# Editing an antibody Fv against an HTH arsR-type domain-containing protein

The target was an HTH arsR-type domain-containing protein from Pseudomonadota.

Target sequence: MTRIPKEKIISASEGLRAIAHEVRLSVLCNLLNGPMCVQELMEATGAAQSNLSQHLAKMRLMGVICNEKRGQQVYYRIANPAFSELVHALQNIYCPEMCKIAVKEG

Starting Fv, with heavy and light chains each numbered sequentially: VH: EVQLVESGGGLVQPGGSLRLSCAASGFDIENYSIHWVRQAPGKGLEWVGWILPFFLLSNYADSVKGRFTISADTSKNTAYLQMNSLRAEDTAVYYCARKKLLYSSSGRASFFFVYWGQGTLVTVSS VL: DIQMTQSPSSLSASVGDRVTITCRASQDIYERLAWYQQKPGKAPKLLIYSADNLQSGVPSRFSGSGSGTDFTLTISSLQPEDFATYYCQQNYILPYTFGQGTKVEIK

The predicted pose of the binder on its target:
Amino acid sequence: MTRIPKEKIISASEGLRAIAHEVRLSVLCNLLNGPMCVQELMEATGAAQSNLSQHLAKMRLMGVICNEKRGQQVYYRIANPAFSELVHALQNIYCPEMCKIAVKEG
Amino acid sequence: EVQLVESGGGLVQPGGSLRLSCAASGFDIENYSIHWVRQAPGKGLEWVGWILPFFLLSNYADSVKGRFTISADTSKNTAYLQMNSLRAEDTAVYYCARKKLLYSSSGRASFFFVYWGQGTLVTVSS
Amino acid sequence: DIQMTQSPSSLSASVGDRVTITCRASQDIYERLAWYQQKPGKAPKLLIYSADNLQSGVPSRFSGSGSGTDFTLTISSLQPEDFATYYCQQNYILPYTFGQGTKVEIK
Repeated sequence: MTRIPKEKIISASEGLRAIAHEVRLSVLCNLLNGPMCVQELMEATGAAQSNLSQHLAKMRLMGVICNEKRGQQVYYRIANPAFSELVHALQNIYCPEMCKIAVKEG
Repeated sequence: EVQLVESGGGLVQPGGSLRLSCAASGFDIENYSIHWVRQAPGKGLEWVGWILPFFLLSNYADSVKGRFTISADTSKNTAYLQMNSLRAEDTAVYYCARKKLLYSSSGRASFFFVYWGQGTLVTVSS
Repeated sequence: DIQMTQSPSSLSASVGDRVTITCRASQDIYERLAWYQQKPGKAPKLLIYSADNLQSGVPSRFSGSGSGTDFTLTISSLQPEDFATYYCQQNYILPYTFGQGTKVEIK
């Protein structure tokens, strides 16, 4: 049987939509290297705090990332290994430089 | 413990078909890419293709594109390589492999092939 | 596709020798290079990842160096268990490609 169940197609589509944005892709690229707090993600992505927080909330709601408390800080990490695999596949298609986002924007 | 076990190799005539299995244990194949790599007798390694079941993504080397299909049955935790229109040059030991996320001394992470099955031999001969 | 060229194709060496194997990529692959060891009848075993990082469980006599297009695997003091075929692999873009292999034989 080569037919793919509709629910699998919907799930894959929702997963792709959850990361289809330059800020959200930048977040994933940075989280591939380990957990990061909001301040670190702001510096790495160049996104303003309110904009980044909206993207993080969407990614968390969609199951792309989760958070963990470390002392008084909240760190984000990639929740499902499939998204780590996807980021790696995108690097192989485009190049590793797609994930090297300058943090010098002020 | 992550393990991969190939099966289904054998002797097949040119133009024939064969399906290989890659039974996985120790992880959920839905969330990881599974790759096929082959090695012709006395020759080097050749990447064949991959599947990432969660996103329904797959890709193939040009040498097999259109003839080989990689699929997964996540309920059986098993990936498959369907080989059609087989040719003598497809004779090889076929490995399935999974990558592991590894960290460099600089702190950058990337995926490298760490987990390999034992291989299964496919012989395409008249 | 990225062509990976290894040199030499084979070599003979004695226990205790320093062995050097080179690998050249047809374009810049940065540090996205792996080295594998393969013994007859066995699957490849990862030795070095990201050009110069030693995989867990691999003896420290193995080392890697290089970036860009030119890479080197070194065995500082060859041991009896090191007689095998060695492959480099670019892990930069699909399709992944391997060098043709270097067979290390006992003299």

All structures, and every verdict on whether an edit helped, hurt or preserved binding, were computed rather than measured.

## Trial 1: heavy F54L

Heavy F54, in CDR-H2, rested against target A82 and F83. The predicted interaction was essentially unaffected by F54L. Leucine kept A82 and let go of F83, suggesting that the ring was dispensable. The starting design remained the parent sequence.

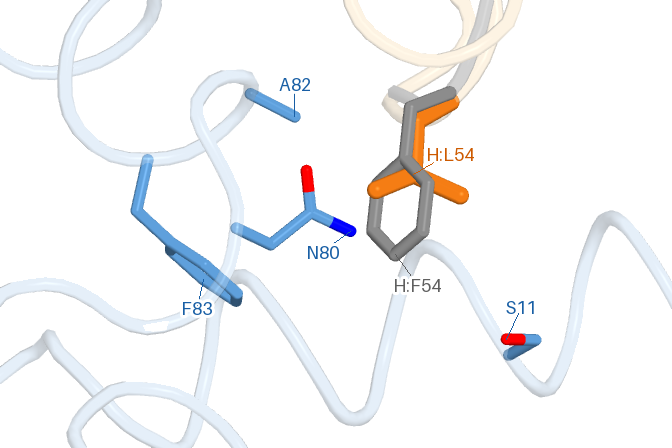
Heavy F54L, with the old side chain gray, the new one orange, and target S11, N80, A82 and F83 blue. Throughout, dashed lines are the polar contacts of just the one model drawn; the text counts only contacts that most of the models share.

## Trial 2: light R32T/N91Y

Light R32 in CDR-L1 lay against target P96, while light N91 in CDR-L3 grazed target H88 and N92. R32T/N91Y made no real difference to modelled complex formation and was not kept. Threonine had no lasting contact, tyrosine made a backbone hydrogen bond to target N92, and heavy K99 gained a salt bridge with target E85. Gains and losses may have cancelled.

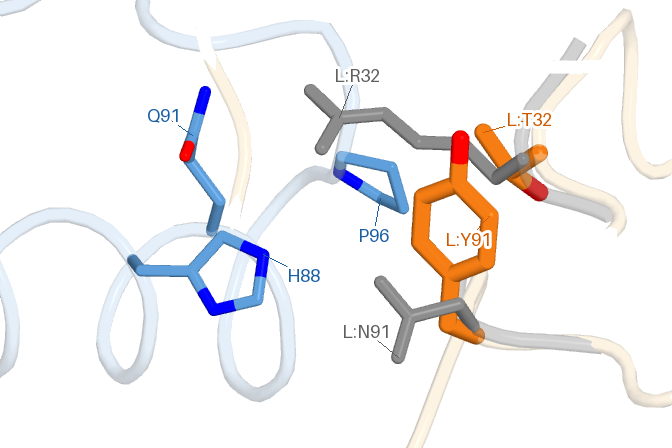
Light R32T/N91Y beside target H88, Q91 and P96.

## Trial 3: light Y92W/L94M

In CDR-L3, light Y92 leaned on target P96 and light L94 just reached target N92. Predicted binding was reduced after Y92W/L94M. Tryptophan kept P96 and added a backbone hydrogen bond to N92, but methionine found no steady partner. Light Y96 lost its bond to target N92 and heavy W50 left target A89, so the new side chains may have unsettled their neighbours.

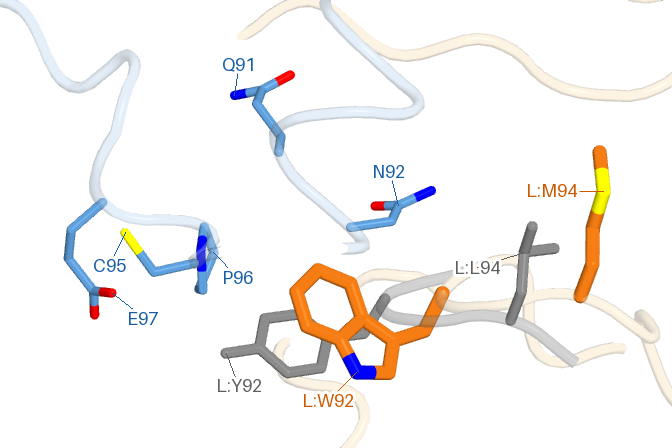
Light Y92W/L94M near target Q91, N92, C95, P96 and E97.

## Trial 4: heavy F54K

This edit put lysine in place of the heavy F54 ring that met target A82 and F83. The computed binding outlook was positive, and F54K entered the parent sequence. Lysine retained A82, while heavy N31 settled against target A82, heavy L52 reached target L86, and light N91 made a backbone hydrogen bond to target N92. Since leucine had been neutral, a flexible, charged residue may have suited this spot, although no salt bridge appeared.

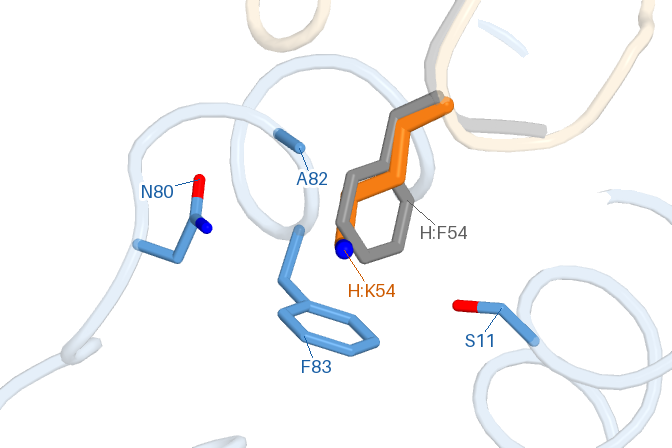
Heavy F54K with target S11, N80, A82 and F83.

## Trial 5: heavy N31R/R108H

Heavy N31 in CDR-H1 touched target A82 and shared a backbone hydrogen bond with it; heavy R108 in CDR-H3 sat near the like charge of target K100. With N31R/R108H, predicted affinity fell. The new arginine kept the backbone bond and lay along target N80 and P81, while histidine skimmed target N33. Light N91 lost its bond to target N92. Any relief of charge repulsion was apparently outweighed, though neither edit could be singled out.

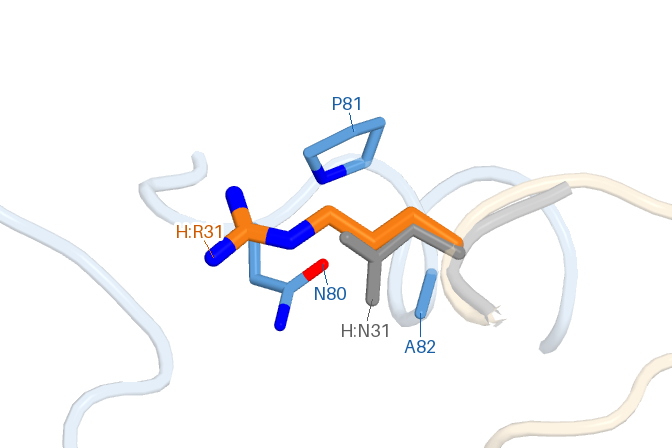
Heavy N31R alongside target N80, P81 and A82.

## Trial 6: light N91Y

Light N91, now making a backbone hydrogen bond to target N92, was changed to tyrosine on its own. Relative to the parent sequence, this made the modelled interaction weaker. The bond survived and the salt bridge from heavy K99 to target E85 reappeared, but heavy N31 and L101 lost their packing against target A82 and L32, respectively. The ring may have shifted the fit, at a cost not evident in the different background of trial 2.

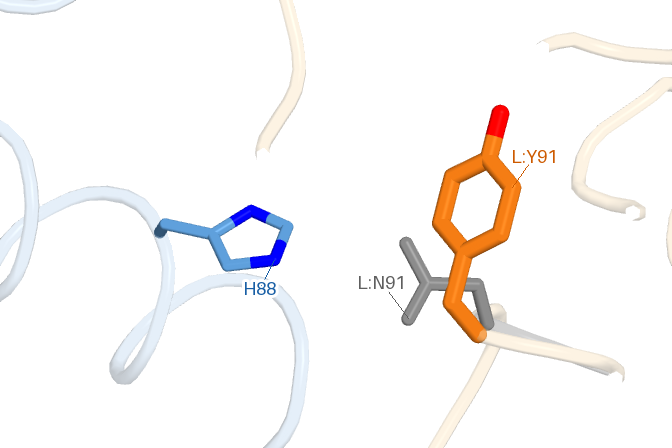
Light N91Y next to target H88.

## Trial 7: light N91D/I93K

Light N91 had its backbone bond to target N92, and nearby light I93 only brushed target N92, I93 and Y94. The predicted interaction benefited from N91D/I93K, and both edits were carried forward. Aspartate kept the backbone bond and added a hydrogen bond to target H88, while lysine lay against target P96. Either could have helped, and together they apparently outweighed some lost heavy-chain contacts with target E85 and L32.

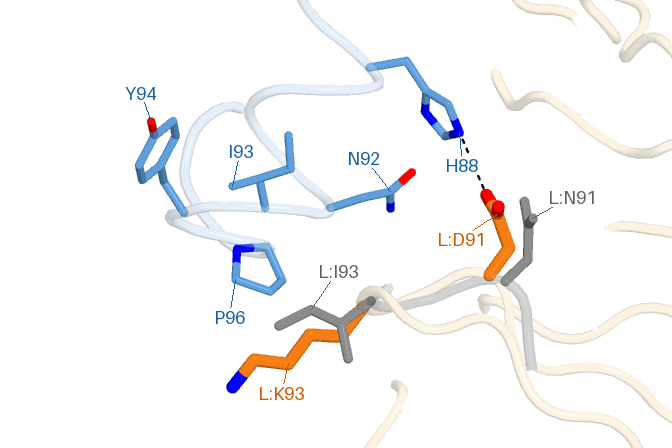
Light N91D/I93K among target H88, N92, I93, Y94 and P96.

## Trial 8: heavy F55H/Y103R

Heavy F55 in CDR-H2 nestled among target G15, L16, A82, F83 and L86. Heavy Y103 in CDR-H3 touched target N33 and hydrogen-bonded to the target L32 backbone. The computed consequence of F55H/Y103R was a loss in binding. Arginine preserved the tyrosine's contacts and added a bond to the N33 backbone; histidine bonded to the A82 backbone but gave up G15 and L16. A smaller, polar ring in a hydrophobic pocket seemed the likelier cause.

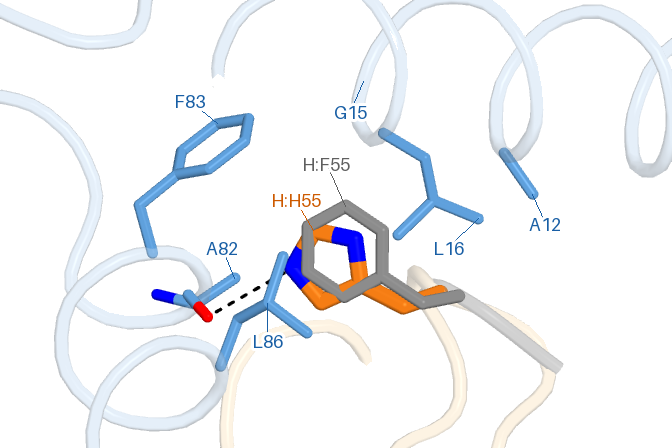
Heavy F55H amid target A12, G15, L16, A82, F83 and L86.

## Trial 9: heavy S33G/light Y92L

Heavy S33 in CDR-H1 hydrogen-bonded to target E85, while light Y92 covered target P96 and E97 and bonded to E97 and N92. Predicted binding was about unchanged after S33G/Y92L, and the pair was set aside. Glycine scarcely met E85, and leucine lost E97 but kept P96 and the backbone bond to N92. Neither hydroxyl seemed essential.

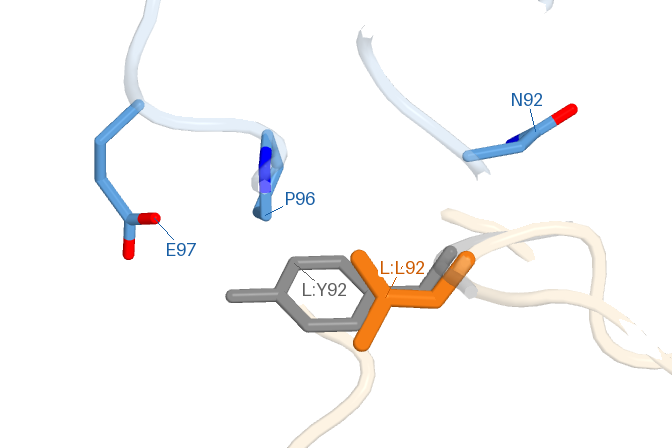
Light Y92L with target N92, P96 and E97.

## Trial 10: heavy F55Y/light L94W

Heavy F55 occupied its hydrophobic pocket, and light L94 touched target I93 while bonding backbone to backbone with target N92. The modelled binding outlook for F55Y/L94W was negative. Tyrosine retained the pocket contacts; tryptophan spread over target A89, N92 and I93 but lost the backbone bond. Burying a hydroxyl or losing that bond could each have been costly.

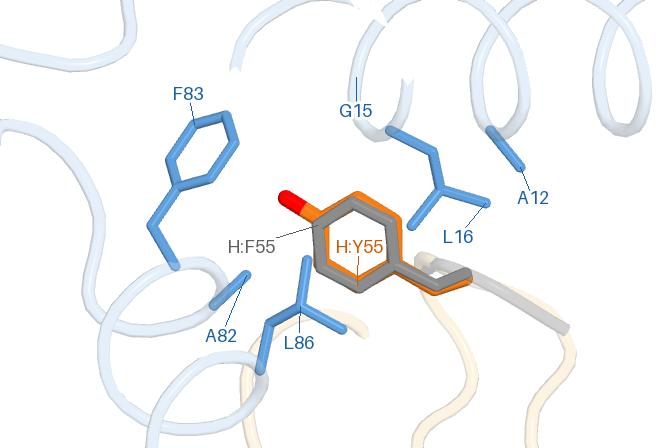
Heavy F55Y amid target A12, G15, L16, A82, F83 and L86.

## Trial 11: light Y30H

Light Y30 in CDR-L1 rested on target E97 and K100. With Y30H, predicted affinity stayed about where it was, and the parent sequence stood. Histidine only grazed both residues, implying that this packing against flexible, charged side chains contributed little.

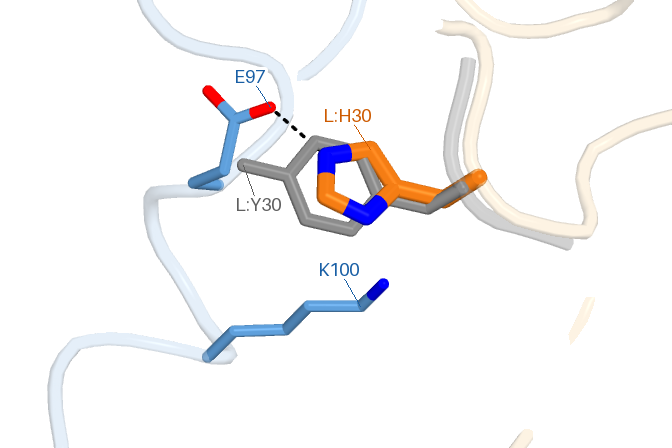
Light Y30H beside target E97 and K100.

## Trial 12: heavy L56F/light R32Q

Heavy L56 in CDR-H2 sat on target I4, I9 and A12, and light R32 hydrogen-bonded to the target P96 backbone. L56F/R32Q made the computed interaction neither stronger nor weaker and was not adopted. Phenylalanine held the same patch and also reached target K8, while glutamine made no lasting contact. The patch seemed to accept a larger hydrophobic residue without obvious reward.

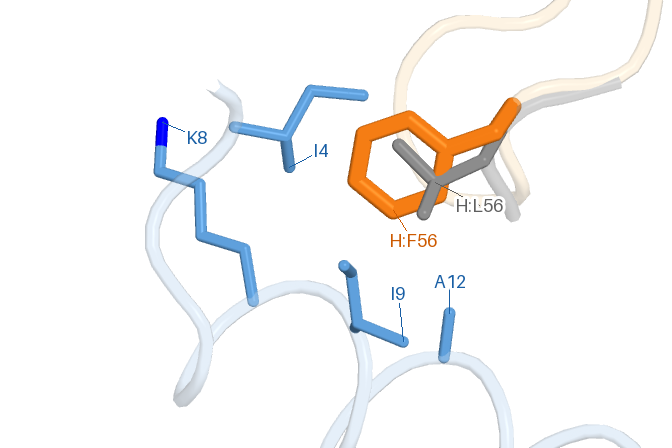
Heavy L56F near target I4, K8, I9 and A12.

## Trial 13: heavy L57Q/light Y96N

Heavy L57 in CDR-H2 had only glancing contact with target L86, whereas light Y96 in CDR-L3 both pressed against target N92 and hydrogen-bonded to it. The predicted interaction suffered severely with L57Q/Y96N. The variant could not be placed reliably on the target, so its contacts were unknown. Loss of the tyrosine was the more plausible cause, although the heavy edit might also have disturbed its own loop.

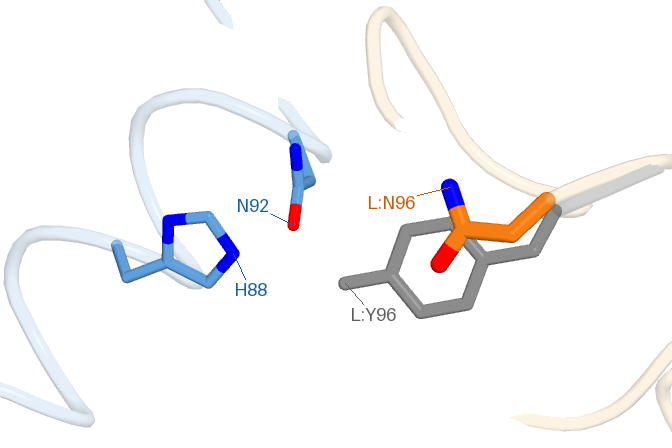
Light Y96N laid onto the earlier design's pose, with target H88 and N92.

## Trial 14: heavy L56D/light E31D

Heavy L56 covered target I4, I9 and A12, while light E31 in CDR-L1 had no regular partner on the target. Modelled binding was reduced after L56D/E31D. Heavy D56 barely reached target I4, and light D31 only brushed target K100. Since phenylalanine had been tolerated at heavy 56, the likely problem was a short, charged side chain facing a hydrophobic patch.

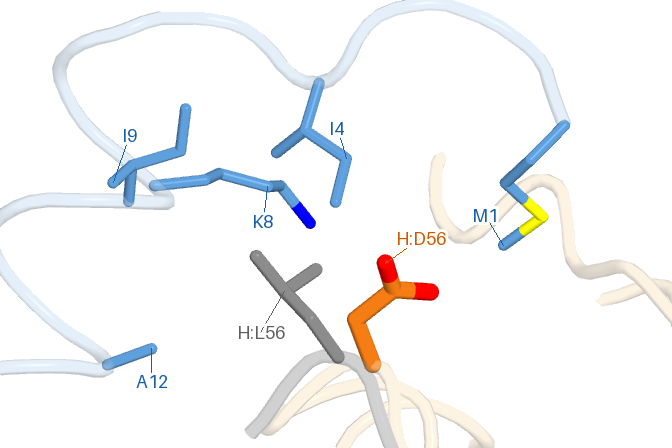
Heavy L56D with target M1, I4, K8, I9 and A12.

## Trial 15: heavy S33L/K99L

Heavy S33 hydrogen-bonded to target E85, and heavy K99 in CDR-H3 to target H88. The predicted binding outlook for S33L/K99L was positive, and both edits joined the parent sequence. Heavy L33 lay against target E85 and A89 and made a backbone hydrogen bond to E85, while heavy L99 hardly met H88. Light Y96 gained a bond to H88 as light D91 lost its own. Better nonpolar packing, or no longer having to desolvate a lysine, might have explained the gain.

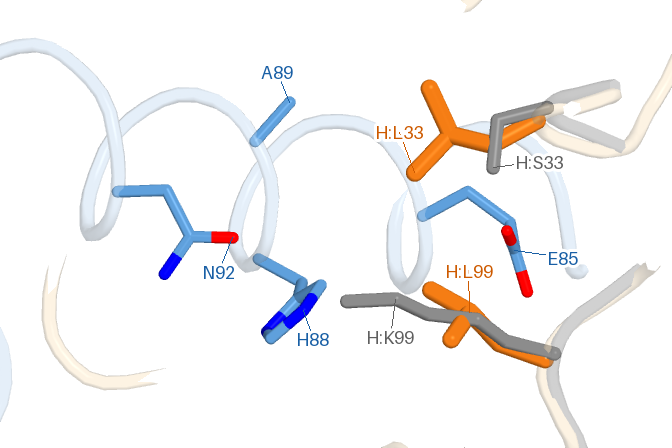
Heavy S33L/K99L beside target E85, H88, A89 and N92.

## Trial 16: light R32I

By now light R32 only skimmed target H88, Q91, N92 and P96. With R32I, computed affinity held roughly steady, and the edit was left out. Isoleucine made no stable contact, though light D91 and Y92 regained bonds to target H88 and N92, respectively. As in the threonine and glutamine variants, the arginine appeared dispensable.

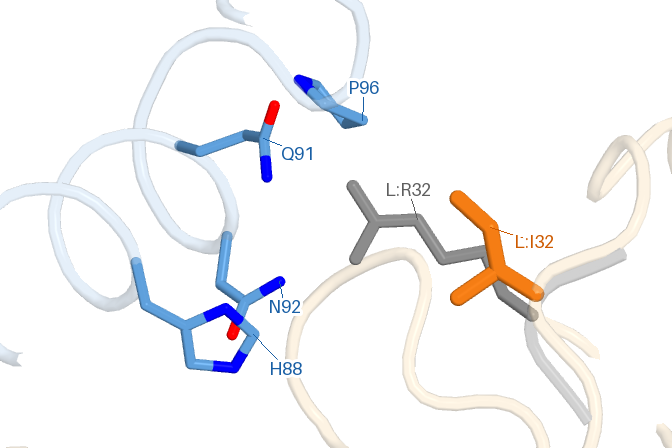
Light R32I near target H88, Q91, N92 and P96.

## Trial 17: heavy L33P/light K93R

Heavy L33 touched target E85 and A89, with a backbone bond to E85, while light K93 now only grazed target N92 and P96. Relative to the parent sequence, L33P/K93R made the predicted interaction weaker. Arginine settled on P96; proline still touched E85 but lost A89 and the bond. Proline has no backbone amide hydrogen to donate, which made it the likelier culprit.

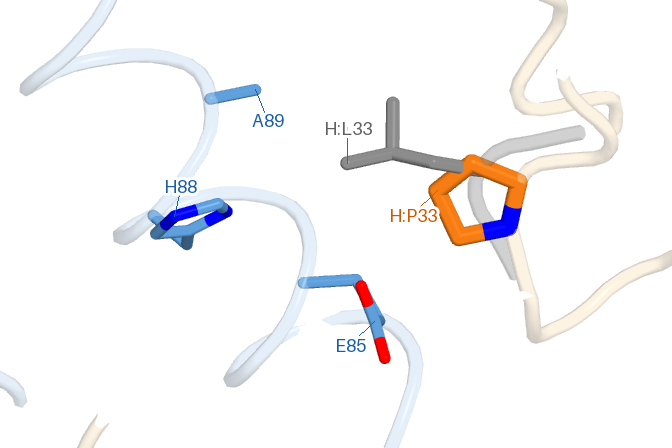
Heavy L33P with target E85, H88 and A89.

## Trial 18: light Y92F

Light Y92 lay across target P96 and E97 and hydrogen-bonded to the latter. The modelled interaction was largely unaffected by Y92F, and tyrosine was retained. Phenylalanine kept only P96, suggesting, as in trial 9, that contact with E97 mattered little.

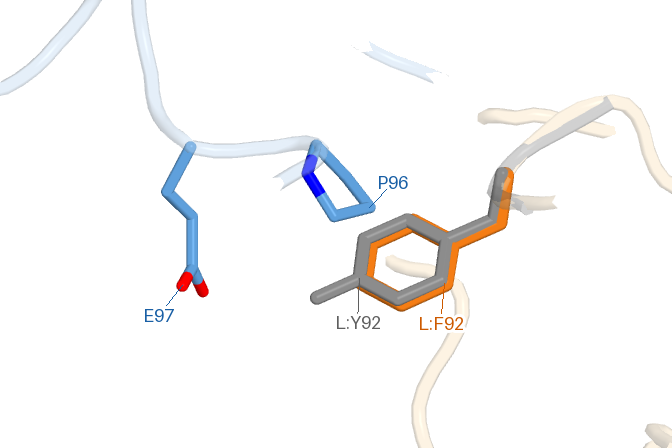
Light Y92F next to target P96 and E97.

## The best design and what the target wanted

The best design came from trial 15 and carried heavy S33L/F54K/K99L and light N91D/I93K. Its predicted binding was far better than that of the starting design.

Final sequence: VH: EVQLVESGGGLVQPGGSLRLSCAASGFDIENYLIHWVRQAPGKGLEWVGWILPKFLLSNYADSVKGRFTISADTSKNTAYLQMNSLRAEDTAVYYCARLKLLYSSSGRASFFFVYWGQGTLVTVSS VL: DIQMTQSPSSLSASVGDRVTITCRASQDIYERLAWYQQKPGKAPKLLIYSADNLQSGVPSRFSGSGSGTDFTLTISSLQPEDFATYYCQQDYKLPYTFGQGTKVEIK

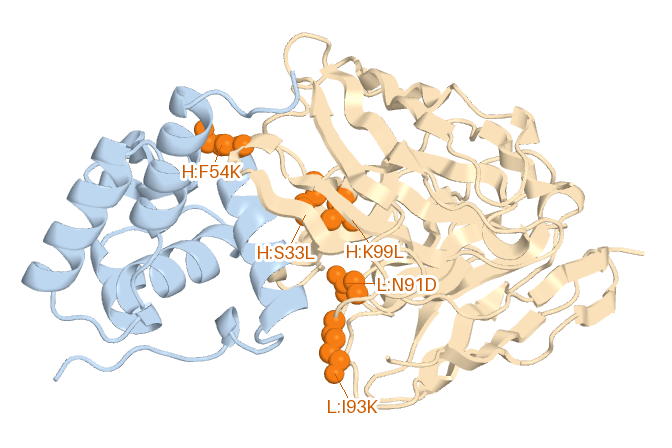
The whole final complex, with the target pale blue, the binder pale orange and side chains that differ from the start as orange spheres.

The predictions favored hydrophobic side chains in CDR-H2: phenylalanine at heavy 55, among target G15, L16, A82, F83 and L86, and leucine or phenylalanine at heavy 56, on target I4, I9 and A12. Neighbouring heavy 54 did better with lysine than with either hydrophobic residue. Along the target helix bearing E85, H88, A89 and N92, they favored leucines at heavy 33 and 99, and aspartate at light 91 with lysine at light 93, each supported only as a pair. They also favored keeping tyrosine at light 96, bonded to target H88 and N92, and leucine at light 94, with its backbone bond to N92.

Light 30 and 32 tolerated substitution, and leucine or phenylalanine at light 92 sufficed to cover target P96. The choices to avoid, mostly inferred from paired edits, were polar rings at heavy 55, an acid at heavy 56, proline at heavy 33, bulkier residues at light 91, 92 or 94, and above all the combination of heavy L57Q with light Y96N.